# Reviewing a minibinder against a Paenibacillus LytTR family regulator

A tyrosine on a strand marks this site on a LytTR family transcriptional regulator from Paenibacillus, offering both an aromatic ring and a hydroxyl among largely nonpolar neighbours. A 91-residue minibinder was varied against it, with each step made on the running best. All structures and binding outcomes were computational estimates, and none was measured.

Target sequence: MIFRNGCQNILTALPPFGVDCIVKYPVTLDPDNFEHIVMLDLQEIVKIEVNDRSVTFHTREEVYYPLVWTISTLEPHLQHHGFHRLDRNNLVNMNKVTHFDEERALVFFDREITKKSKFATISNREKMKVKKEMSRRTEQSPNEF

Starting binder: NEMRETLDKLKELEKQESDEGLQEALDLIEKKAKTFSEIPDIVIDLIELGLKMVKKLKKKSKKKARKMGKKTVNVFMKILEDELEEEEANQ

In silico complex, binder last:
Amino acid sequence: MIFRNGCQNILTALPPFGVDCIVKYPVTLDPDNFEHIVMLDLQEIVKIEVNDRSVTFHTREEVYYPLVWTISTLEPHLQHHGFHRLDRNNLVNMNKVTHFDEERALVFFDREITKKSKFATISNREKMKVKKEMSRRTEQSPNEF
Amino acid sequence: NEMRETLDKLKELEKQESDEGLQEALDLIEKKAKTFSEIPDIVIDLIELGLKMVKKLKKKSKKKARKMGKKTVNVFMKILEDELEEEEANQ
């Protein structure tokens, strides 16, 4: 697959395995102030929430607003960057999930979970998929206790 | 460098602070955005949605169309600035 950005247009002949292509997306901290635009690395986003036609991009520490919420055409791009819909109103960056709480149907993004830790909800349909993925990661990295 | 030239022209047009300058900036973005392979497709799609929204808003509110147009120009200029800064850092 060939990308348009500066990720060296990796061709199928010899794609570098594990190479992170940094894709930045323009957002603001204040949706009413378009003069202060931040180019946010997509991989810093842990979750996207859609509430009452309002869209928020969440990093571990901050909440950002996309300048133009793009619809179905952007969702396929986000899937290629590890984002999955885990519940009706979210898209979760599975690359950033650090902990799965099956009893509460939640995923977390911090190494140490506190009352302030951000989380995302998981629908019953998606729970087994998340459980399988988290189990796979433990098996792939047995040396990281 | 075509990105630098485009950025400089957009800044010149922004200084005009006029509807004609704004329209010329939007036309330049529409012409040039897809020519820059450095810009990711997800970001190009955002810019194209902004351009489309400006056209829709012109039919309803000149004030809202101008606001969306300025936002779209500012976003594209920031995209170009970020790419140019990264190129300089890699030199």
């Amino acid at each position: 697959m060939i990308f348009r950005n500066g990720c060296q247009n990796i061709l199928t002949a010899l794609p570098p395995f594990g190479v992170d292509c940094i894709v930045k997306y323009p957002v603001t901290l204040d949706p009413d102030n378009f003069e202060h635009i931040v180019m946010l690395d997509l991989q810093e986003i842990v979750k996207i929430e859609v509430n009452d036609r309002s869209v928020t991009f969440h990093t571990r520490e901050e909440v950002y607003y996309p300048l133009v919420w793009t619809i179905s055409t952007l969702e396929p791009h986000l899937q290629h960057h590890g984002f999955h819909r885990l519940d009706r109103n979210n898209l979760v960056n599975m690359n950033k999930v650090t902990h799965f709480d099956e009893e509460r149907a939640l995923v977390f993004f911090d190494r140490e979970i506190t009352k302030k830790s951000k989380f995302a909800t998981i629908s019953n349909r998606e729970k087994m998929k998340v459980k399988k993925e988290m189990s796979r990661r433990t098996e792939q990295s047995p040396n990281e206790f | 460098n075509e990105m630098r030239e485009t950025l400089d022209k957009l800044k010149e047009l922004e200084k005009q602070e006029s509807d004609e300058g704004l329209q010329e900036a939007l036309d330049l973005i529409e012409k040039k955005a897809k020519t820059f392979s450095e810009i990711p497709d997800i970001v190009i799609d955002l810019i194209e949605l902004g351009l489309k929204m400006v056209k829709k808003l012109k039919k309803k509110s000149k004030k809202k169309a101008r606001k969306m147009g300025k936002k779209t120009v500012n976003v594209f200029m920031k995209i170009l600035e970020d790419e140019l800064e990264e190129e300089e850092a890699n030199q």

## 1. A33Q+P40S+M68Y

The binder's loop residue Pro40 rested on target Val23, Met68 in helix 4 grazed target Val68, and Ala33 in helix 2 had no regular partner. The variant was predicted to bind worse and was dropped. Tyr68 reached target Trp69, but Ser40 only brushed the target, and binder Val43 and Leu46 lost their respective contacts with target Tyr25 and Val68. Losing the rigid proline may have loosened helix 3, though no substitution was isolated.

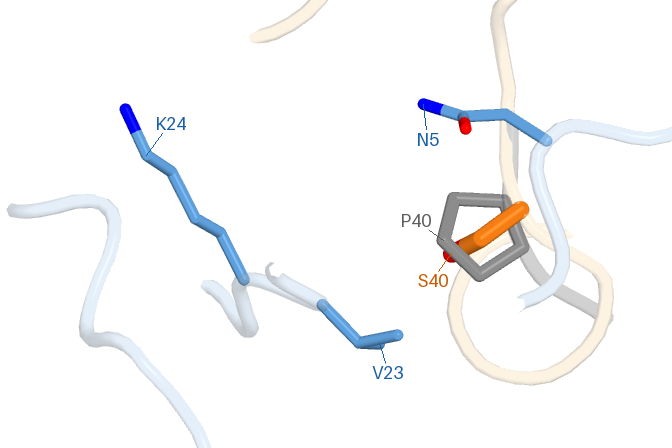
P40S near target Asn5, Val23 and Lys24, with the old side chain gray, the new one orange and target residues blue. These views use one predicted model apiece and draw its polar contacts as dashes; the discussion ignores those that don't recur across predictions.

## 2. E38H+P40L+I44W+K78I

In the binder's loop, Glu38 skimmed target Arg4 and Asn5, and Pro40 met Val23. Binder Ile44 in helix 3 had no lasting contact, while Lys78 in helix 4 lay against target Ile37 and Met39. The modelled interaction lost a great deal of strength. No reliable bound arrangement emerged, so contacts could not identify the cause.

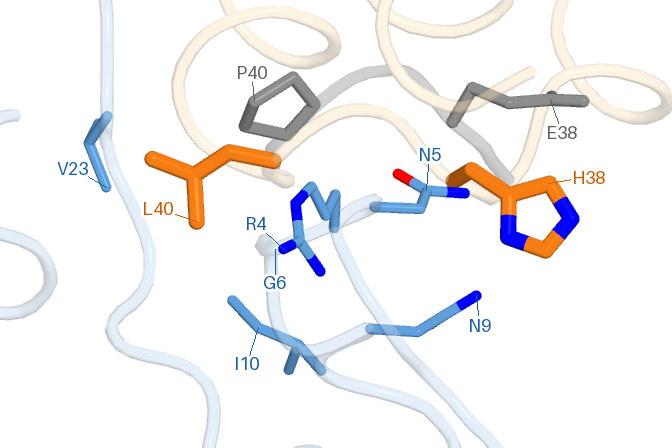
P40L and E38H, with target residues including Arg4, Asn5 and Val23.

## 3. D82N

Binder Asp82 in helix 4 formed a salt bridge with target Lys24 and touched Met39. Against the running best, D82N was predicted to be stronger, and it was carried forward. Asn82 kept the Met39 contact without the salt bridge, and binder Asn74 gained a hydrogen bond to the backbone of target Phe34. A neutral amide may be easier than a carboxylate to bury beside methionine.

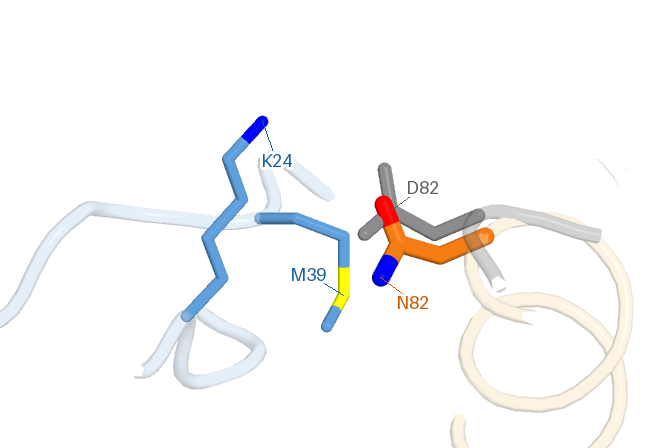
D82N beside target Lys24 and Met39.

## 4. I42T+K71A+V75M

Binder Ile42 in helix 3 nestled among target Tyr25, His77 and Leu78. On helix 4, Lys71 touched target Phe34 and Leu67, and Val75 touched target Pro26, Phe34 and Ile37. Predicted binding was far worse. Thr42 lost Leu78 and Ala71 lost Leu67, although Met75 added Leu67 and binder Leu49 reached target Trp69. A smaller, polar residue at 42 plausibly hurt, but the other substitutions could have contributed.

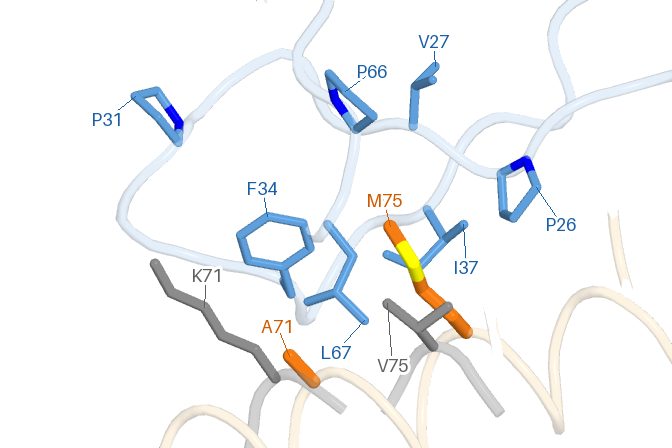
V75M and K71A, with target residues including Pro26, Phe34, Ile37 and Leu67.

## 5. T72V

Binder Thr72 in helix 4 only grazed target Leu67. The computed interaction kept about the strength of the running best, and the substitution was not retained. Valine made the same marginal contact. Binder Asn74 lost its hydrogen bond, suggesting that this bond mattered little.

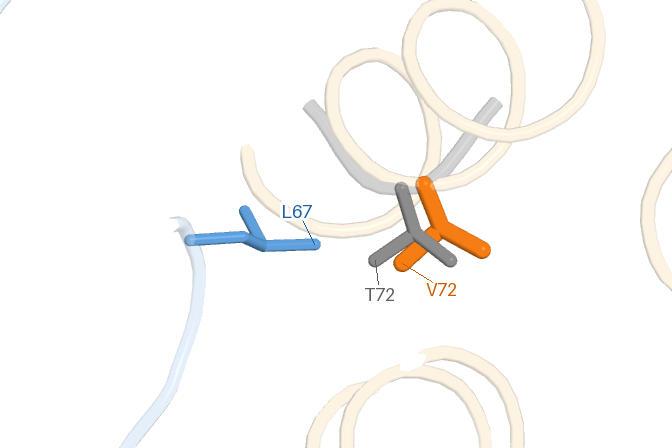
T72V beside target Leu67.

## 6. M53E+I79L+N82E

Binder Met53 in helix 3 had no settled contact. In helix 4, Ile79 lay on target Pro26 and Met39, sharing the latter with Asn82. Compared with the running best, the variant was predicted to be weaker. Leu79 and Glu82 kept the same partners and Glu53 found none, so contacts did not explain the loss. Added negative charge near nonpolar surface was one possibility, consistent with step 3.

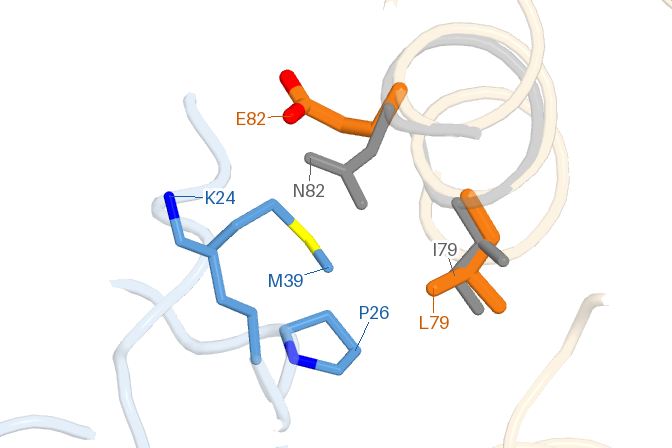
I79L and N82E near target Lys24, Pro26 and Met39.

## 7. E38Q

The binder's loop residue Glu38 had no persistent partner in the running best. The variant was expected to bind about equally well and was set aside. Gln38 also stayed free, and binder Asn74 again lost its hydrogen bond without evident cost.

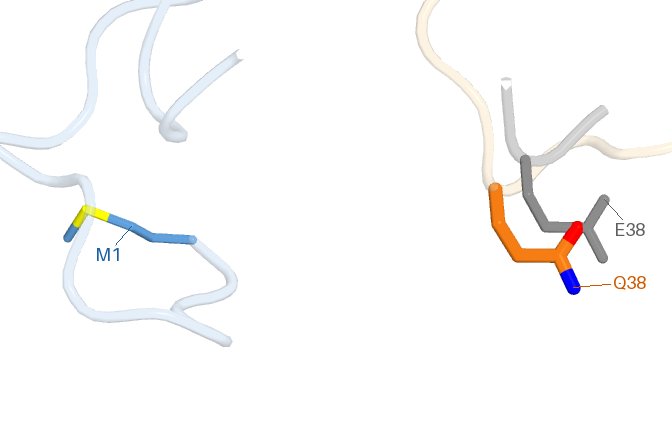
E38Q with target Met1.

## 8. E86K

Binder Glu86, late in helix 4, lightly touched target Lys24. The predicted interaction lost strength against the running best. Lys86 made no stable contact, and the binder's Asn74 bond disappeared. Reversing the charge may have turned a loose attraction to Lys24 into repulsion.

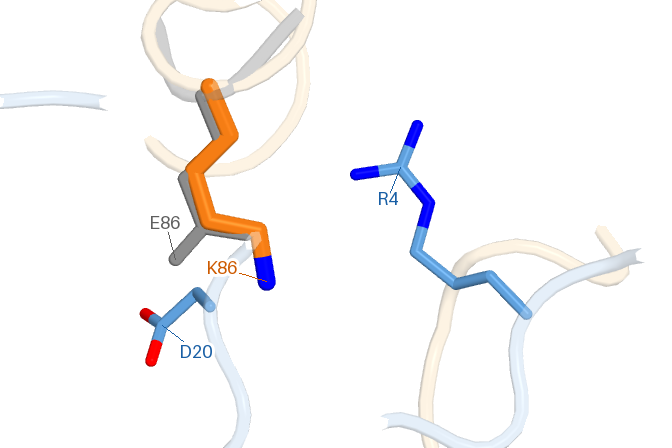
E86K with target Arg4 and Asp20, the old binder laid onto the new pose.

## 9. K67Y

Binder Lys67 in helix 4 had no regular contact with the target. The variant was computed to bind far worse. It could not be placed on the target with confidence, and the earlier contacts offered no explanation.

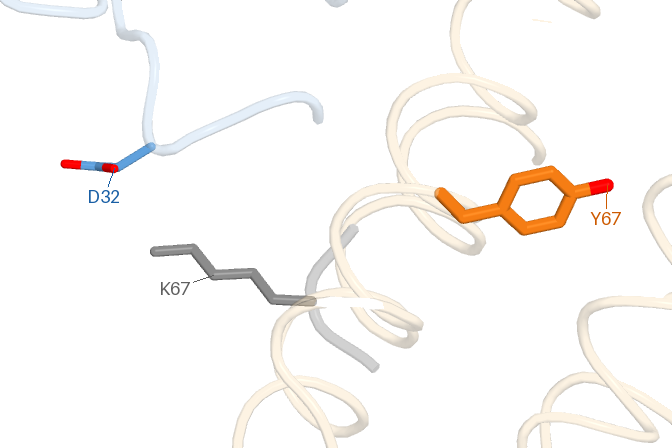
K67Y near target Asp32, the variant laid onto the earlier design's pose.

## 10. K71W

Binder Lys71 stretched across target Phe34 and Leu67. Beside the running best, K71W was modelled as weaker. Tryptophan kept both partners and binder Leu49 gained target Trp69, but binder Ile79 left target Pro26 and the Asn74 bond was lost. The bulky ring may have shifted helix 4.

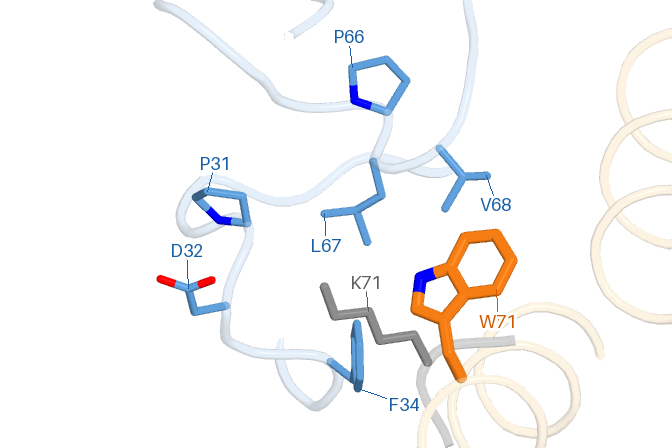
K71W, with target residues including Pro31, Asp32, Phe34 and Leu67.

## 11. P40I

Binder Pro40, just before helix 3, sat against target Val23. The predicted interaction weakened sharply. Ile40 held no contact, and binder Ile42 came away from target Tyr25. Since every variant replacing this proline fared worse, its backbone constraint probably mattered more than nonpolar character alone.

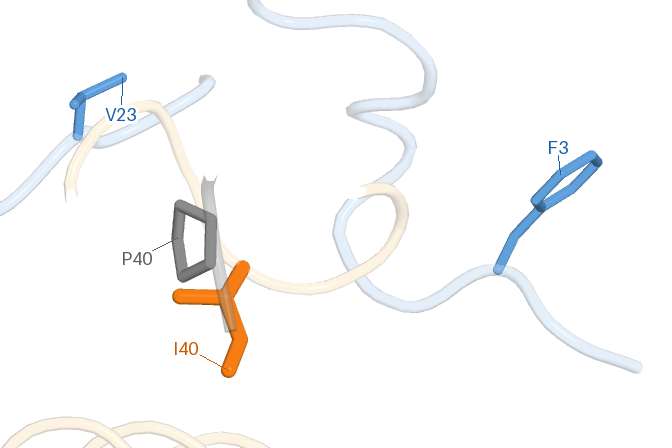
P40I near target Phe3 and Val23.

## 12. K34G+K71R+T72V+E83A

Binder Lys71 touched target Phe34 and Leu67, and Thr72 brushed that leucine. Binder Lys34 in helix 2 and Glu83 in helix 4 had no steady partners. Predicted binding was about the same, so the running best stood. Gly34 hydrogen-bonded through its backbone to target Arg4, and Arg71 to the backbone of target Asp32, while the Asn74 bond was lost. The new bonds may have merely replaced bonds to water.

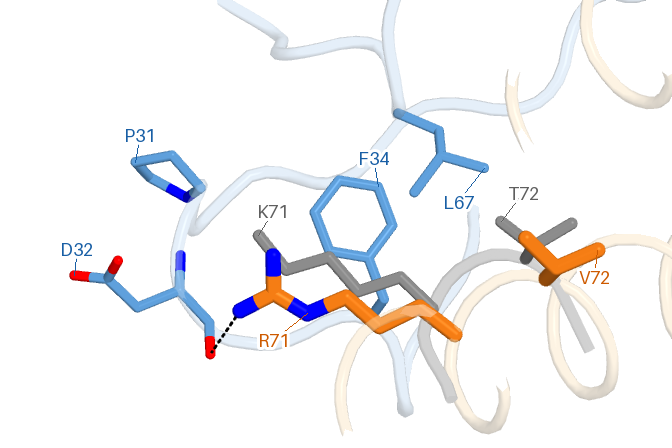
K71R and T72V near target Pro31, Asp32, Phe34 and Leu67.

## 13. S37P+M68F+I79V

The binder's loop residue Ser37 had no consistent contact, Met68 leaned on target Leu67, and Ile79 covered target Pro26 and Met39. The variant was predicted to be stronger and became the running best. Pro37 met target Ile2, Phe68 spanned target Leu67 and Val68, and Val79 kept both partners. Binder Leu49 gained target Trp69, and binder Thr72 replaced Lys71 against Leu67. A stiffer loop and broader nonpolar packing could both have helped, but their shares were not separable.

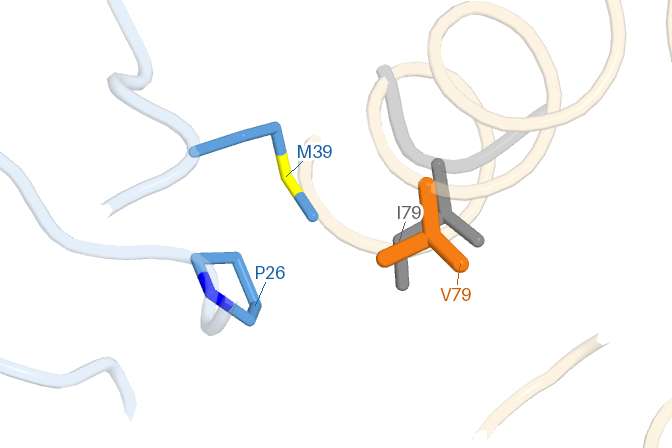
I79V beside target Pro26 and Met39.

## 14. K71R

Binder Lys71 now touched only target Phe34. The modelled interaction held roughly the same strength, and lysine stayed. Arginine kept Phe34, lay against target Asp32 and bonded to its backbone. As in step 12, this extra polar contact seemed to add little.

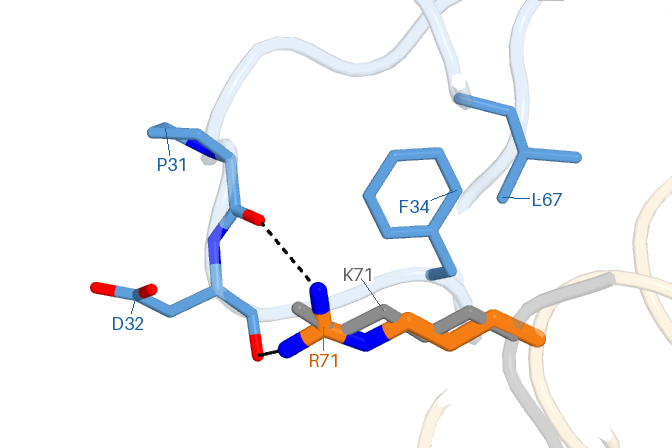
K71R among target Pro31, Asp32, Phe34 and Leu67.

## 15. E12L

Binder Glu12 in helix 1 lay away from the interface. E12L and the running best were predicted to be about equivalent, and it was not kept. Leucine made no contact either, which probably explained the indifference.

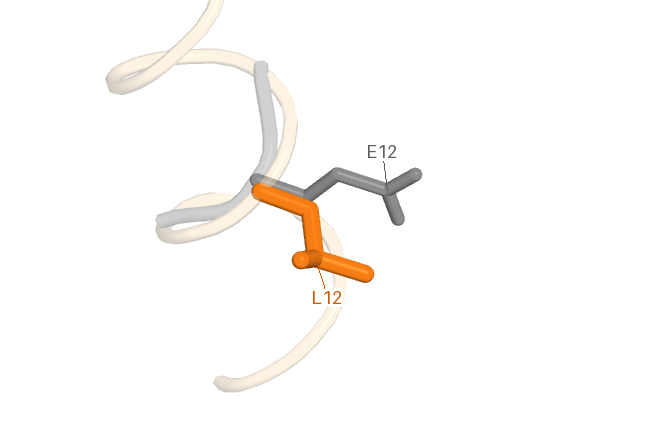
E12L, with no target residue close enough to be drawn.

## 16. S18T+E38Q+L46T+K71R

Binder Leu46 in helix 3 contacted target Tyr25, Pro26 and Val68, and Lys71 touched target Phe34. In the binder's loops, Glu38 now skimmed target Arg4 and Asn5, while Ser18 had no partner. The variant was predicted to bind better, and all four substitutions were carried forward.

Thr46 hydrogen-bonded to Tyr25 while fitting against that ring and target Leu67 and Val68. Arg71 bonded to the backbone of target Pro31, Gln38 remained peripheral, and Thr18 stayed free. Binder Met53 and Phe68 reached target Trp69, as binder Leu49 left Trp69 and Thr70, and Phe68 left Val68. Pairing threonine with the tyrosine was a plausible source of the gain, since E38Q and K71R had each been neutral alone, but L46T was never isolated.

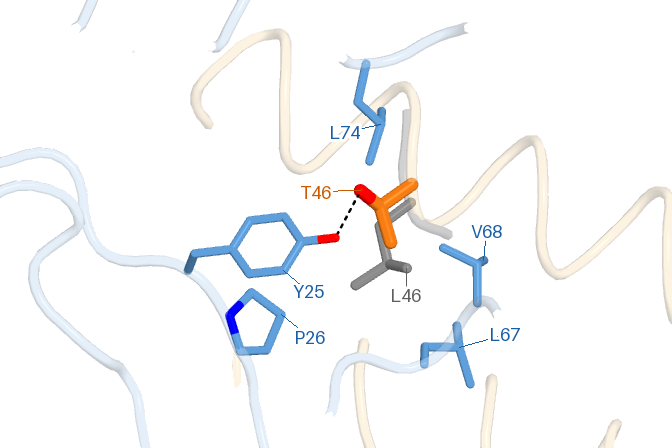
L46T among target Tyr25, Pro26, Leu67, Val68 and Leu74.

## 17. F68Y+V75L+K78R

Along binder helix 4, Phe68 touched target Leu67 and Trp69, Val75 sat among target Pro26, Phe34, Ile37 and Leu67, and Lys78 lay on target Ile37 and Met39. The computed interaction roughly matched the running best, which was retained. Tyr68 hydrogen-bonded to Trp69 and Arg78 to the Ile37 backbone, but Tyr68 lost Leu67 and Leu75 lost Phe34 and Ile37. Binder Thr46 and Leu49 also left target Val68. New bonds and lost packing may have cancelled out.

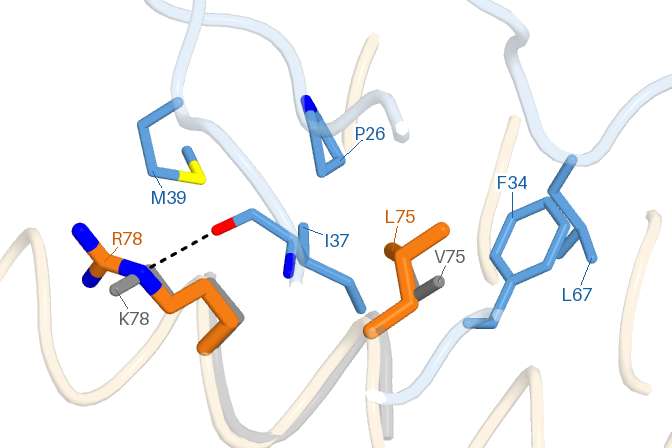
V75L and K78R near target Pro26, Phe34, Ile37, Met39 and Leu67.

## 18. I39Q

The binder's loop residue Ile39 shared a backbone-to-backbone hydrogen bond with target Arg4. Against the running best, I39Q was predicted to be far weaker. Gln39 made no lasting contact, and the binder sat differently on the target. The isoleucine side chain may have held the loop in the shape needed for that bond.

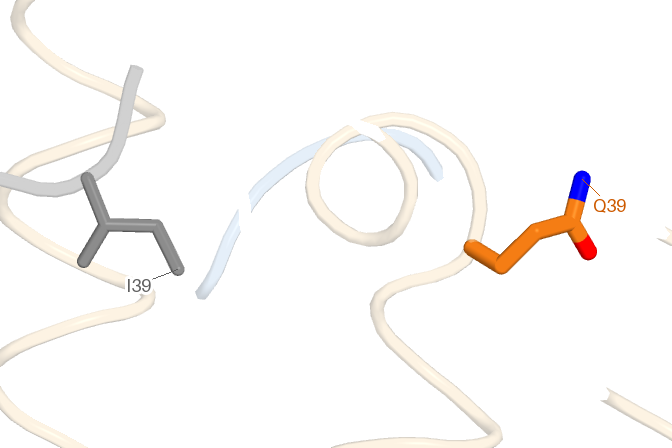
I39Q, with the old binder laid onto the new pose and no target residue close enough to be drawn.

## The resulting design

The overall best came from step 16 and carried S18T+S37P+E38Q+L46T+M68F+K71R+I79V+D82N. It was predicted to bind far better than the starting binder, with a confidently modelled interface.

Final binder: NEMRETLDKLKELEKQETDEGLQEALDLIEKKAKTFPQIPDIVIDTIELGLKMVKKLKKKSKKKARKFGKRTVNVFMKVLENELEEEEANQ

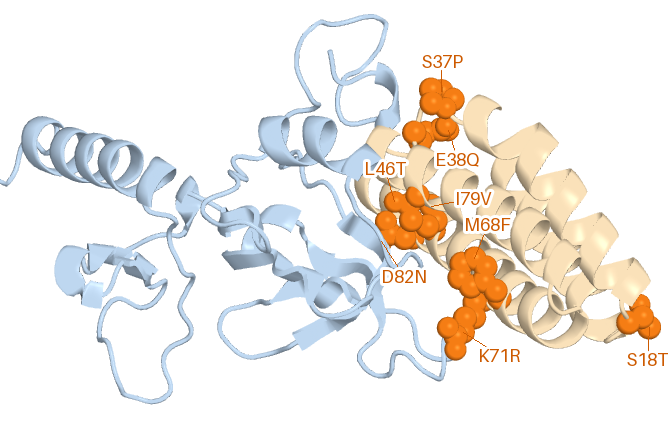
The whole final complex, with the target pale blue, the binder pale orange and side chains that differ from the start as orange spheres.

## What this target wants

The predictions favored a well-shaped binder loop, with Ile39 presenting its backbone to target Arg4 and Pro40 resting on target Asn5 and Val23. The neighbouring binder Asp41 supplied a salt bridge to Arg4, though it was never varied. In helix 3, the favored design placed nonpolar Ile42 and Val43 and the small hydroxyl-bearing Thr46 around target Tyr25. Binder Asp45 bonded to target His77, while Leu49 and Met53 covered the target's Val68 and Trp69 patch.

In helix 4, the predictions favored a combination of aromatic Phe68 against target Leu67 and Trp69, compact Val75 and Val79 over target Pro26, and long Lys78 and neutral Asn82 beside target Met39. Lysine and arginine served about equally at binder position 71, and extra peripheral hydrogen bonds brought no reliable gain.

The predictions argued against replacing binder Pro40, making Ile39 polar, putting large aromatics at binder positions 67 or 71, or reversing the charge of Glu86. A polar residue at binder position 42 and an acid at 53 also looked unfavorable, but were tested only alongside other substitutions.